The starting design was an antibody Fv set against a class I SAM-dependent methyltransferase, with loops from both chains resting on a largely acidic surface.

Target sequence: MTDDRERWNEKYSSDDQFELPEDPIPELERRIDTLPDGRALDVATGTGRNAICLATQGYDVEAVDVSDEALERARRWADERDADVEWIRADLTDPDSGFDLEADAYDLITVSFFAALDLLPDLKEALAPGGVLVYEHHLRSSEPVEIGPSSDRHRYRSNDLLRACLDLTILTYEERRCAVNDGTAAVMTLVARNSSGGAQSYPDLSRERT

Starting design: VH: QVQLQESGPGLVAPSQSLSITCTVSGFSLSSHLVNWVRQPPGKGLEWLGMINGLGGTHYNSALKSRLSISKDNSKSQVFLKMNSLHTDDTARYYCARKEHMGMGYWGQGTTLTVSS VL: DIVLTQSPASLSASVGETVTITCRASGNIGDKLAWYQQKQGKSPQLLVYYASSLADGVPSRFSGSGSGTQYSLKINSLQPDDFGSYYCQHPSLRTSTFGGGTKLEIK

This is the structural model for those sequences.
């Protein structure tokens, strides 16, 4: 099996004219006005579509990826937009990488289409009080799907991420099928807050973008 | 180097409208958030509103009905407009760029006097 | 809406003294508190962000602390250049509020 660093480097290095999405993932963009502000970490940032969006909104953004090629393209896009992001090359799945997450460091953590379940305890510890995790990933599906990892070992089972996050306040959890170009995907979305207690404040969902 | 500079009319009659321009250099308005703040003579700071990199605006709720913030990214300018001026609107007006969830870079400010 | 109550409103001190200025929030604001210094006739300058982080170029004799609803700015060994007004602020990407200010005067 090709490790994630080699797989991502191959994808980004194969086409200097590779056209990457400029917009954040739809679920982040839809919710952006209801998320806490401050410090953000974008995990497995790729070419930085989420990180650049967050910086443009005024977040203090750190973005981490293992791929040198993805980060070089991300820096180029950010420079063209004059968007300030701290880009970090690290393999968060390798304990010897030298990148450690600090406790209570981030008000927002985003993970998009990266299997980080083993990292999740560290991500949850890195959420500041009231901080929010926005996590989207591919699911295993009993029906054919064309979009996402070819191997089920890179897909989550139903409720895996939900169960792993029950120590947080679950604001949204959804598993769904969606159309992507001419294909289909099975995806989950989790929005969870580092908060507890019997009485809490909740986002006004009427302010979400549609 | 990051710089902001306010310019405005200086003296305006009550019931008229204010237009103040913040001209910036050393950074792009398309990816940075700019605040407007005022300070009446001898008094404290009052936040008026902001405009983010994507053009989203937010305003002080007490003044929202009278305020409008816009920008022109290609001219590196942010505009503050305020209608229905009162003598209580006499103040020094600042623009300031966000840094670290604070206002790290400030203009020198421009004084507005509202007087008949 | 968060309201910041800053105290004292004014304070007299001598060069070399240590002073503390406080800021109380009407609700829990986490670490989202900034401190500013404004010298007579000048624009405000950021001193502290995220309650305790010093802005670039700010001397280490300034320090911020606090959490929840109670915050302080401490100035050790006052210098002549430290006299002026100080403001706390609760910043947000969608709104902001300032404290009423503290005037620090030479005794």
């Amino acid at each position: 099996m090709t490790d994630d660093r080699e797989r991502w480097n191959e994808k980004y290095s194969s086409d200097d004219q590779f056209e990457l999405p400029e917009d954040p993932i739809p679920e982040l963009e839809r919710r952006i006005d209801t998320l806490p502000d401050g410090r953000a970490l974008d995990v497995a940032t790729g070419t930085g579509r989420n990180a650049i969006c967050l910086a443009t909104q005024g977040y203090d953004v750190e973005a981490v990826d293992v791929s040198d090629e993805a980060l070089e393209r991300a820096r180029r896009w950010a420079d063209e937009r004059d968007a300030d992001v701290e880009w970090i090359r690290a393999d968060l799945t390798d304990p010897d990488s030298g990148f450690d997450l600090e406790a209570d460091a981030y008000d927002l953590i985003t993970v998009s289409f990266f299997a980080a379940l083993d990292l999740l305890p560290d991500l949850k510890e890195a959420l500041a009080p009231g901080g929010v995790l926005v996590y989207e990933h591919h699911l295993r599906s009993s029906e054919p799907v064309e979009i996402g990892p070819s191997s089920d070992r890179h897909r989550y089972r139903s409720n895996d991420l939900l169960r792993a996050c029950l120590d947080l306040t679950i604001l949204t959890y959804e598993e769904r099928r969606c159309a992507v170009n001419d294909g289909t995907a099975a995806v989950m979305t989790l929005v969870a807050r580092n908060s507890s207690g019997g009485a809490q404040s909740y986002p006004d969902l009427s302010r979400e973008r549609t | 180097q990051v710089q902001l500079q306010e310019s405005g009319p200086g003296l305006v009659a009550p019931s008229q409208s204010l237009s103040i321009t913040c001209t910036v250099s050393g950074f792009s308005l398309s990816s940075h958030l700019v605040n407007w703040v005022r300070q009446p003579p001898g008094k404290g700071l009052e936040w008026l509103g902001m405009i983010n990199g994507l053009g989203g605006t937010h305003y002080n709720s007490a003044l929202k009905s009278r305020l409008s913030i816009s920008k022109d990214n290609s001219k590196s300018q942010v505009f503050l407009k305020m209608n229905s001026l009162h003598t209580d609107d006499t103040a020094r007006y600042y623009c300031a760029r966000k840094e670290h969830m604070g206002m790290g870079y400030w203009g020198q400010g421009t004084t507005l006097t509202v007087s008949s | 809406d968060i309201v910041l109550t800053q105290s004292p409103a004014s304070l007299s001190a001598s060069v070399g003294e240590t002073v503390t200025i406080t800021c109380r929030a009407s609700g829990n604001i986490g670490d989202k508190l900034a401190w500013y210094q404004q010298k007579q006739g000048k624009s405000p300058q950021l001193l502290v962000y995220y309650a305790s982080s010093l802005a670039d170029g700010v001397p280490s004799r300034f320090s911020g602390s606090g959490s929840g609803t109670q915050y302080s700015l401490k100035i050790n060994s006052l210098q002549p250049d430290d006299f002026g007004s100080y403001y706390c602020q609760h910043p947000s990407l969608r709104t902001s509020t300032f404290g009423g200010g503290t005037k620090l005067e030479i005794k």

Binder residues carry the prefix H: or L: and are numbered sequentially along each chain; unprefixed residues belong to the target. CDR-H1 lay along the loop bearing Asp82, and CDR-H2 met the helix at Thr56. CDR-H3 and the light chain gathered around the Asp37 loop and the strand residues Arg39 and Asp60, with CDR-L1 reaching Asp107. All structures and binding changes described here were computed, not measured. Each trial was compared with the best design so far, called the template.

Trial 1 made L:S92T in CDR-L3, where the serine donated a hydrogen bond to Asp37. Predicted binding was unchanged. Threonine only grazed Asp37, which suggests that this bond contributed little. The starting design remained the template.

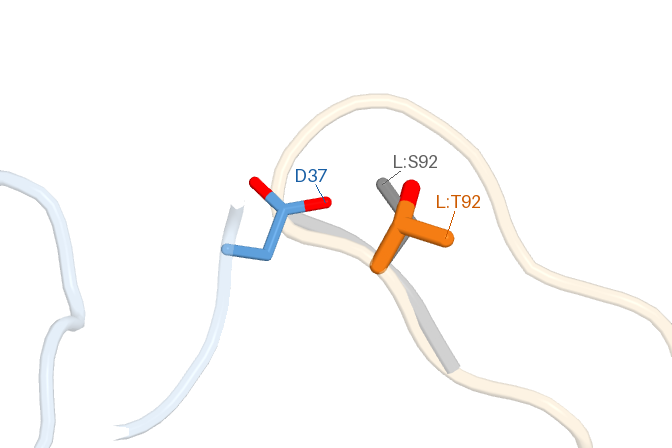
L:S92T beside Asp37, with the old side chain gray, the new one orange and target residues blue. The close-ups each come from a single predicted structure, whose polar contacts are dashed; a bond that most other predictions lack is treated as absent in the text.

Trial 2 combined H:S30T with L:K32S. The CDR-H1 serine had only brushed Thr56 and Arg81, while the CDR-L1 lysine formed a salt bridge with Asp107 and lay near the like charge of Arg39. The modelled interface deteriorated sharply, and no reliable pose emerged. Loss of the salt bridge was a plausible cause, though the two mutations could not be separated. Neither was kept.

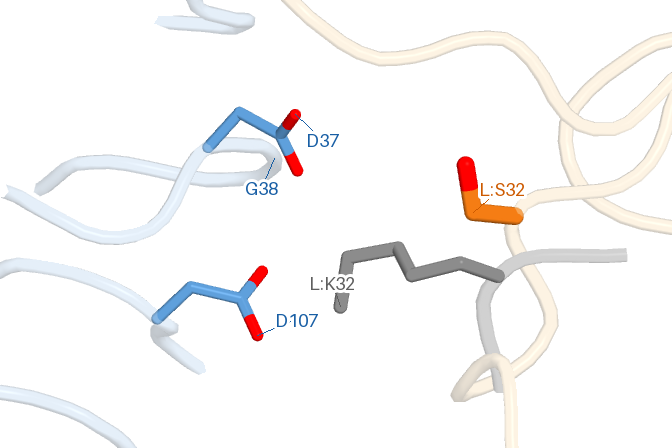
L:K32S with Asp37, Gly38 and Asp107.

Trial 3 introduced H:K98L in CDR-H3. The lysine had packed against Gly58, hydrogen-bonded to its backbone and paired with Asp60. Predicted binding was improved. Leucine retained the packing, and H:His100 gained a backbone hydrogen bond to Asp60, although L:Asp31 lost its salt bridge to Arg39. Burying a charge costs it its water, so a nonpolar side chain may have suited this spot better even without the ion pair. This variant became the template.

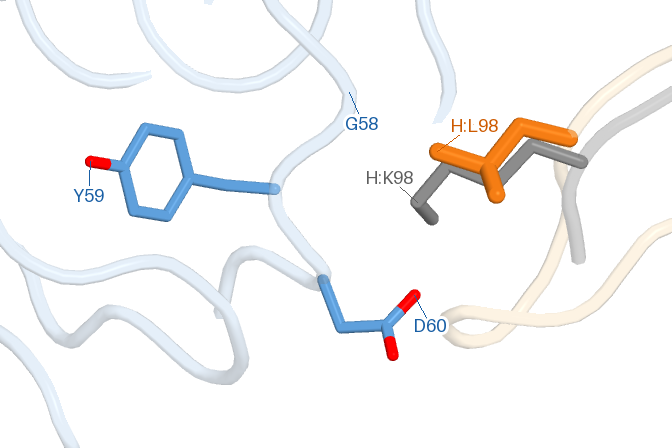
H:K98L with Gly58, Tyr59 and Asp60.

Trial 4 paired H:N52Y with L:Y50F. The CDR-H2 asparagine lay against Gln57 and hydrogen-bonded to it; the CDR-L2 tyrosine rested on Arg39 and Asp60 and hydrogen-bonded to the latter. The pair was predicted to be very harmful, leaving no dependable placement, and was discarded. A bulky ring may have crowded Gln57, and phenylalanine had no donor to offer Asp60; either could have been responsible.

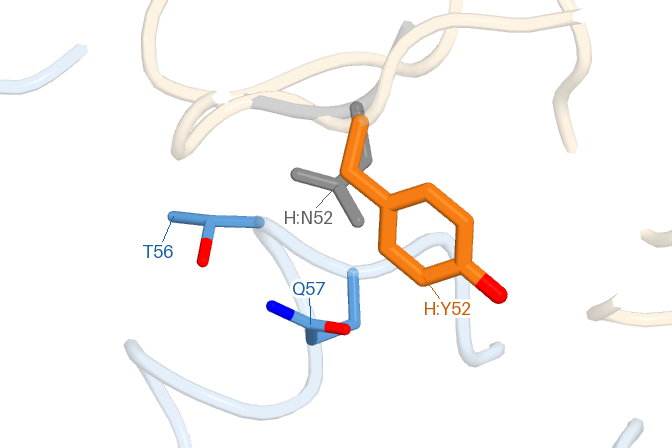
H:N52Y overlaid on the template's pose, with Thr56 and Gln57.

Trial 5 made H:L54R, replacing a CDR-H2 leucine that packed against Thr56 and Gln57. Predicted binding was greatly reduced, with no convincing pose, so leucine stayed. Although the target was acidic overall, Arg81 and Arg209 lay near this position, and a long cation probably fitted poorly where a compact hydrophobic group had sat.

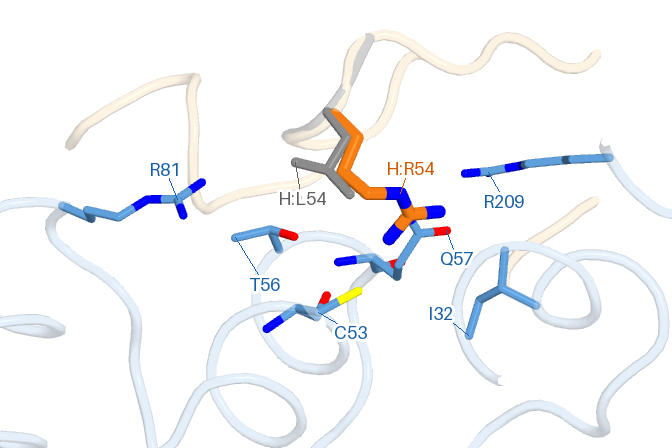
H:L54R overlaid on the template's pose, with nearby residues including Thr56, Gln57, Arg81 and Arg209.

Trial 6 joined H:S28K to L:L93G. The CDR-H1 serine touched Asp82 and bonded to it through the main chain. The CDR-L3 leucine made a backbone hydrogen bond to Asp37 and packed against Asp37, Gln57, Gly58 and Tyr59. The modelled interface improved, and both mutations entered the template. Lysine kept the Asp82 contacts and reached the backbone of Glu80, while glycine kept only the bond to Asp37. H:His32 exchanged packing for hydrogen bonds with Asp82, and H:His58 bonded to Arg207. Longer reach at one site and less bulk at the other may have let the Fv settle, but neither mutation could be credited alone.

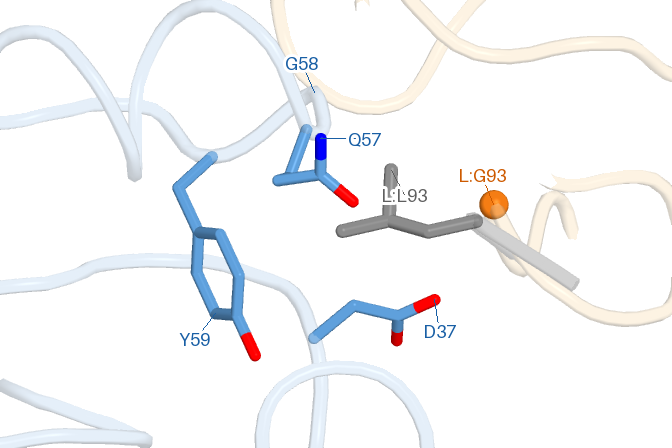
L:L93G with Asp37, Gln57, Gly58 and Tyr59.

Trial 7 tested L:R94K in CDR-L3. The arginine lay on Asp33, formed a salt bridge with Asp37 and hydrogen-bonded to the backbones of Ile32, Asp33 and Leu35. The mutation was predicted to be harmless, but offered no gain and was not adopted. Lysine preserved the packing and salt bridge without the backbone bonds, so the guanidinium network appeared dispensable.

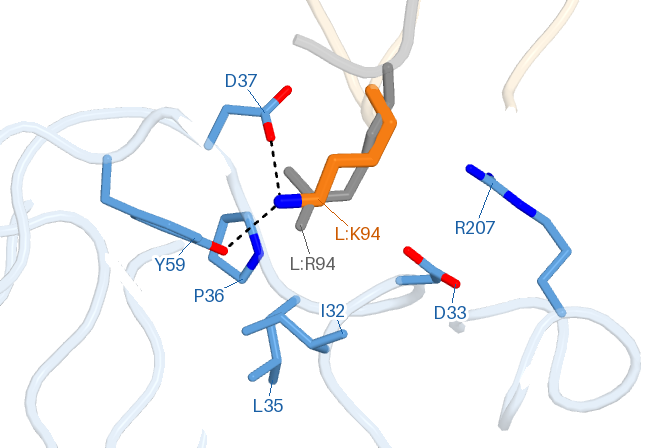
L:R94K with nearby residues including Ile32, Asp33, Leu35 and Asp37.

Trial 8 made H:M101A, shortening the CDR-H3 methionine that covered Asp37 and Gly38. The modelled interface deteriorated markedly, and the template stood. Alanine made only a glancing contact with Asp60, and new hydrogen bonds from L:Lys32 and L:Arg94 to Asp37 did not compensate. Glycine leaves the target's backbone exposed, and methionine probably filled the space above it as a methyl group could not.

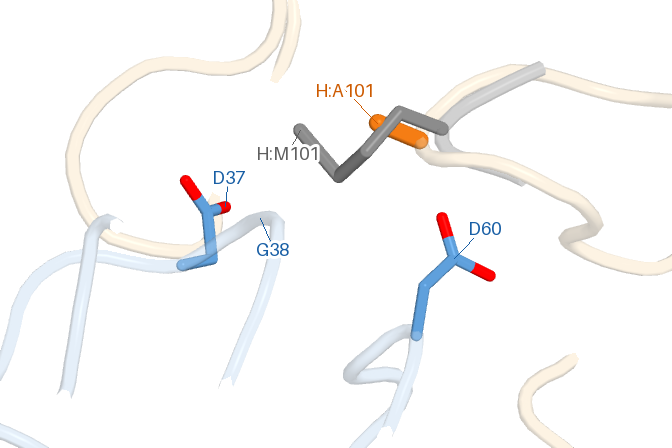
H:M101A with Asp37, Gly38 and Asp60.

Trial 9 combined H:S30Q with L:D31Y. The serine was scarcely in contact with Thr56 and Arg81, whereas the CDR-L1 aspartate had regained its salt bridge to Arg39. Predicted binding was reduced, and both were dropped. Glutamine remained peripheral, tyrosine found no stable partner, and H:Leu54 slipped off Gln57, though L:Lys32 gained bonds to Asp37. The lost ion pair or packing may have mattered, but neither mutation was isolated.

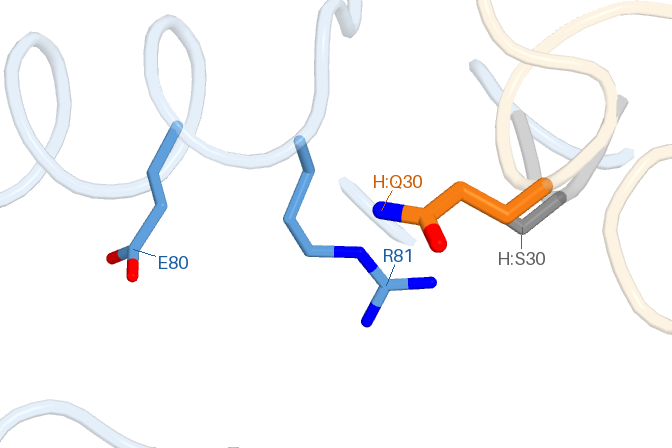
H:S30Q with Glu80 and Arg81.

Trial 10 made L:K32L alone, removing the lysine that paired with Asp107. This was predicted to be severely harmful, and the Fv could no longer be placed with confidence. Leucine offered no charge to the neighboring carboxylates, so this lysine, unlike the one replaced in CDR-H3, appeared to be an electrostatic anchor. It stayed in the template.

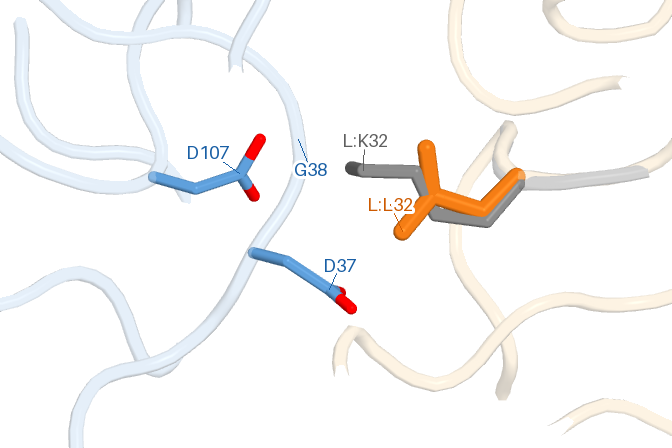
L:K32L overlaid on the template's pose, with Asp37, Gly38 and Asp107.

Trial 11 introduced L:Y50W, at the tyrosine that lay on Arg39 and Asp60 and hydrogen-bonded to Asp60. The modelled interface improved, giving a new template. Tryptophan packed against Gly38 and Arg39 and still bonded to Asp60; its indole probably helped by combining a broader face with a hydrogen-bond donor. Farther away, H:Asn52 bonded to Asp33, and the backbones of H:Leu54 and H:Thr57 engaged Arg209 and Arg207, respectively. These gains came despite the loss of the L:Asp31 salt bridge and of packing by H:Ser31 on Ala83 and H:Met101 on Asp37.

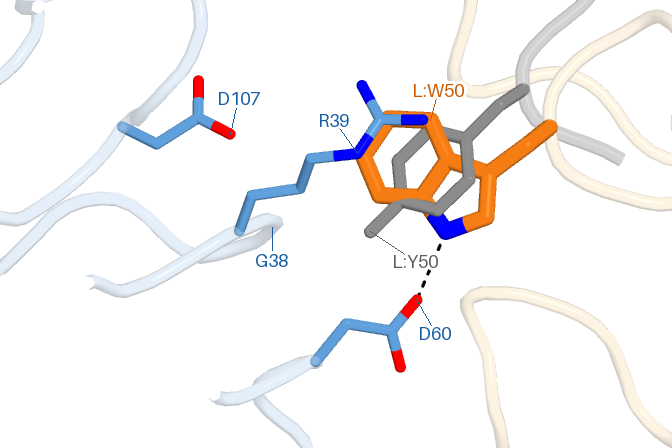
L:Y50W with Gly38, Arg39, Asp60 and Asp107.

Trial 12 altered CDR-H2 with H:N52E and H:L54P. The asparagine hydrogen-bonded to Asp33 and Gln57, and the leucine packed on Gln57 and Arg209, with a backbone bond to the latter. Predicted binding was drastically reduced, no credible pose was found, and the pair was rejected. Glutamate would have brought a like charge toward Asp33, while proline could have distorted the loop and removed leucine's packing. Their separate effects were unknown.

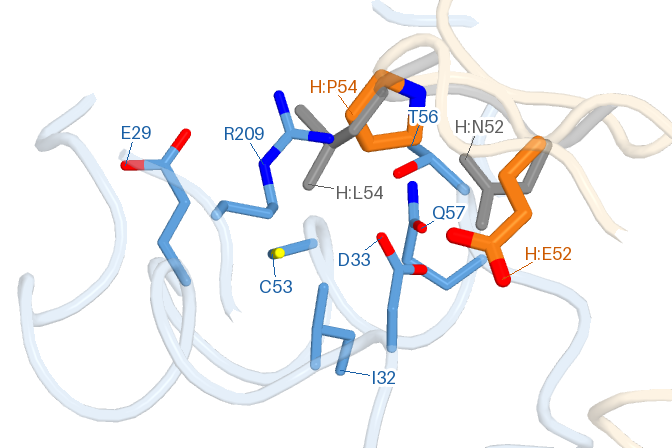
H:L54P and H:N52E overlaid on the template's pose, with nearby residues including Asp33, Thr56, Gln57 and Arg209.

Trial 13 coupled the reversion H:K28S with H:H100R. The lysine contacted Asp82 and the Glu80 backbone, and the CDR-H3 histidine lay against Asp60 and hydrogen-bonded to it. The modelled interface deteriorated, so the template was retained. Serine held Asp82 but no longer reached Glu80, and H:His32 lost its hydrogen bonds to Asp82. Arginine hardly met Asp60, showing that an opposite charge did not guarantee a salt bridge. Either site could have accounted for the decline.

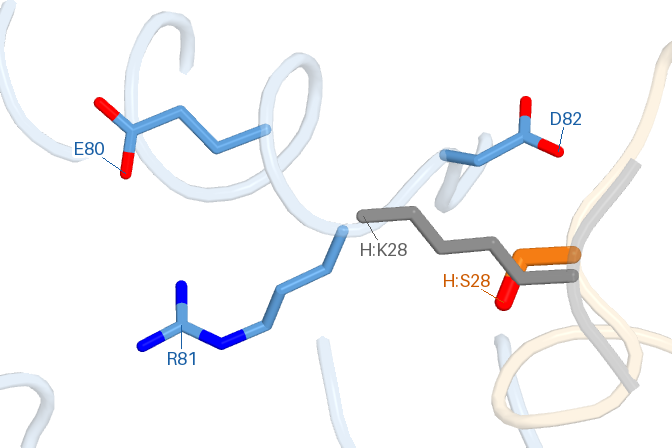
H:K28S with Glu80, Arg81 and Asp82.

Trial 14 made H:H32Y and L:G93T. The CDR-H1 histidine packed on Asp82 and bonded to its side chain and backbone; the glycine made only its main-chain bond to Asp37. Together they were predicted to be strongly harmful and were set aside. Tyrosine lost the bond to the Asp82 side chain. Threonine added a bond to Asp37 and packing on Asp37 and Gly58, yet CDR-H2 lost its bonds to Asp33, Arg207 and Arg209. Extra bulk at either site may have shifted the Fv, trading local contacts for distant ones.

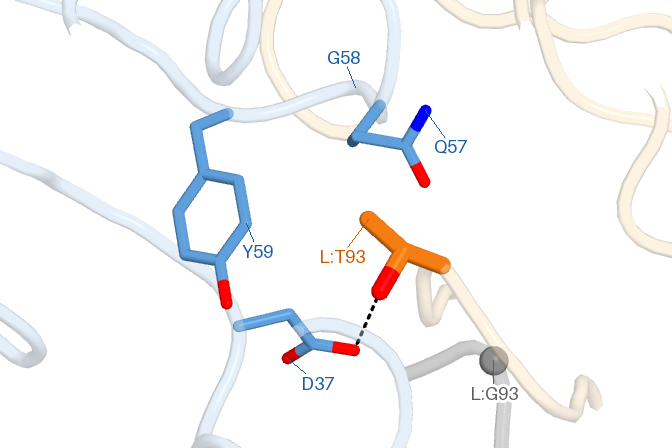
L:G93T with Asp37, Gln57, Gly58 and Tyr59.

Trial 15 revisited L:R94K, in a template whose arginine now bonded only to the backbones of Asp33 and Leu35. Predicted binding was unchanged, and arginine was retained. Lysine packed against Thr34 and bonded to the Leu35 backbone, while H:Met101 lost its packing on Gly38. Either long cation seemed adequate at this helix end.

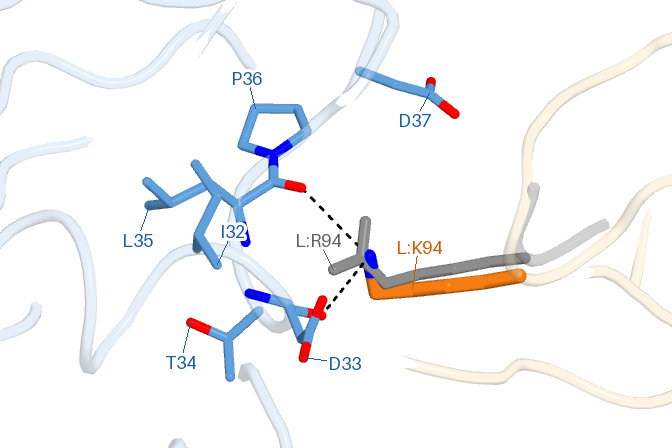
L:R94K with nearby residues including Asp33, Thr34, Leu35 and Asp37.

Trial 16 combined H:S31G with L:K32I. The CDR-H1 serine lay against Thr56 and bonded to the Arg81 backbone. The lysine by now bridged Asp37 and Asp107 and also bonded to the Asp37 backbone. The modelled interface deteriorated severely, with no trustworthy pose, and neither mutation was kept. As with serine and leucine before it, isoleucine removed the charge, which probably sufficed to explain the result, although glycine may have contributed.

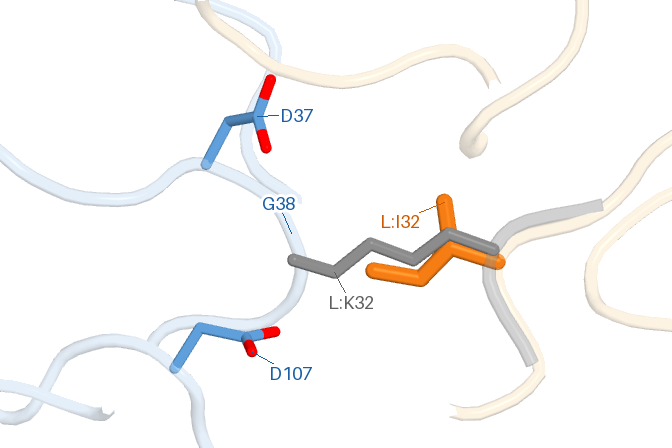
L:K32I overlaid on the template's pose, with Asp37, Gly38 and Asp107.

Trial 17 paired H:H58Y with L:P91G. The CDR-H2 histidine hydrogen-bonded to Arg207, and the CDR-L3 proline just skimmed Asp37. Predicted binding was reduced, leaving the template in place. Tyrosine only brushed Asp33 and Arg207, and glycine made no lasting contact. CDR-H3 and L:Arg94 gained contacts, but H:Asn52 lost its Asp33 bond and Gln57 packing, and H:Leu54 its Arg209 bond. A loosened CDR-H2 was a likely cause, though either mutation could have produced it.

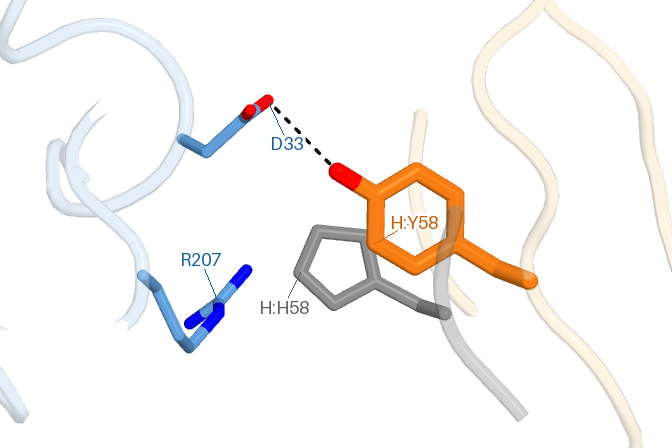
H:H58Y with Asp33 and Arg207.

The best design was the template from trial 11, carrying H:S28K, H:K98L, L:Y50W and L:L93G. Its interface was modelled with confidence, and its predicted binding was greatly improved over the start.

Final design: VH: QVQLQESGPGLVAPSQSLSITCTVSGFKLSSHLVNWVRQPPGKGLEWLGMINGLGGTHYNSALKSRLSISKDNSKSQVFLKMNSLHTDDTARYYCARLEHMGMGYWGQGTTLTVSS VL: DIVLTQSPASLSASVGETVTITCRASGNIGDKLAWYQQKQGKSPQLLVYWASSLADGVPSRFSGSGSGTQYSLKINSLQPDDFGSYYCQHPSGRTSTFGGGTKLEIK

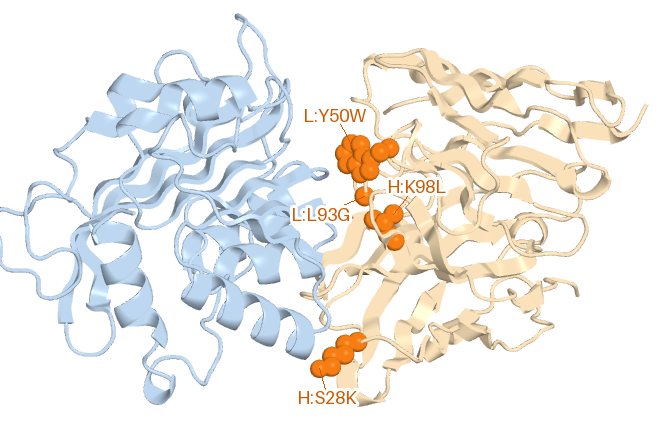
The final complex, with the target pale blue, the binder pale orange and side chains that differ from the start as orange spheres.

On this target, the predictions favored a positive charge at L:32 facing Asp37 and Asp107, a broad aromatic hydrogen-bond donor at L:50 over Gly38, Arg39 and Asp60, and nonpolar side chains in the form of H:Leu98, H:Met101 and H:Leu54. Evidence from paired mutations, and therefore less certain, favored lysine at H:28 near Glu80, glycine at L:93, asparagine at H:52, and histidines at H:32, H:58 and H:100 bonding to Asp82, Arg207 and Asp60, respectively. L:92 tolerated serine or threonine, and L:94 arginine or lysine. The clearest things to avoid were neutralizing L:32, truncating H:101 and placing arginine at H:54. Despite the acidic surface, the predictions favored positive charge only at particular sites, with close nonpolar packing between them.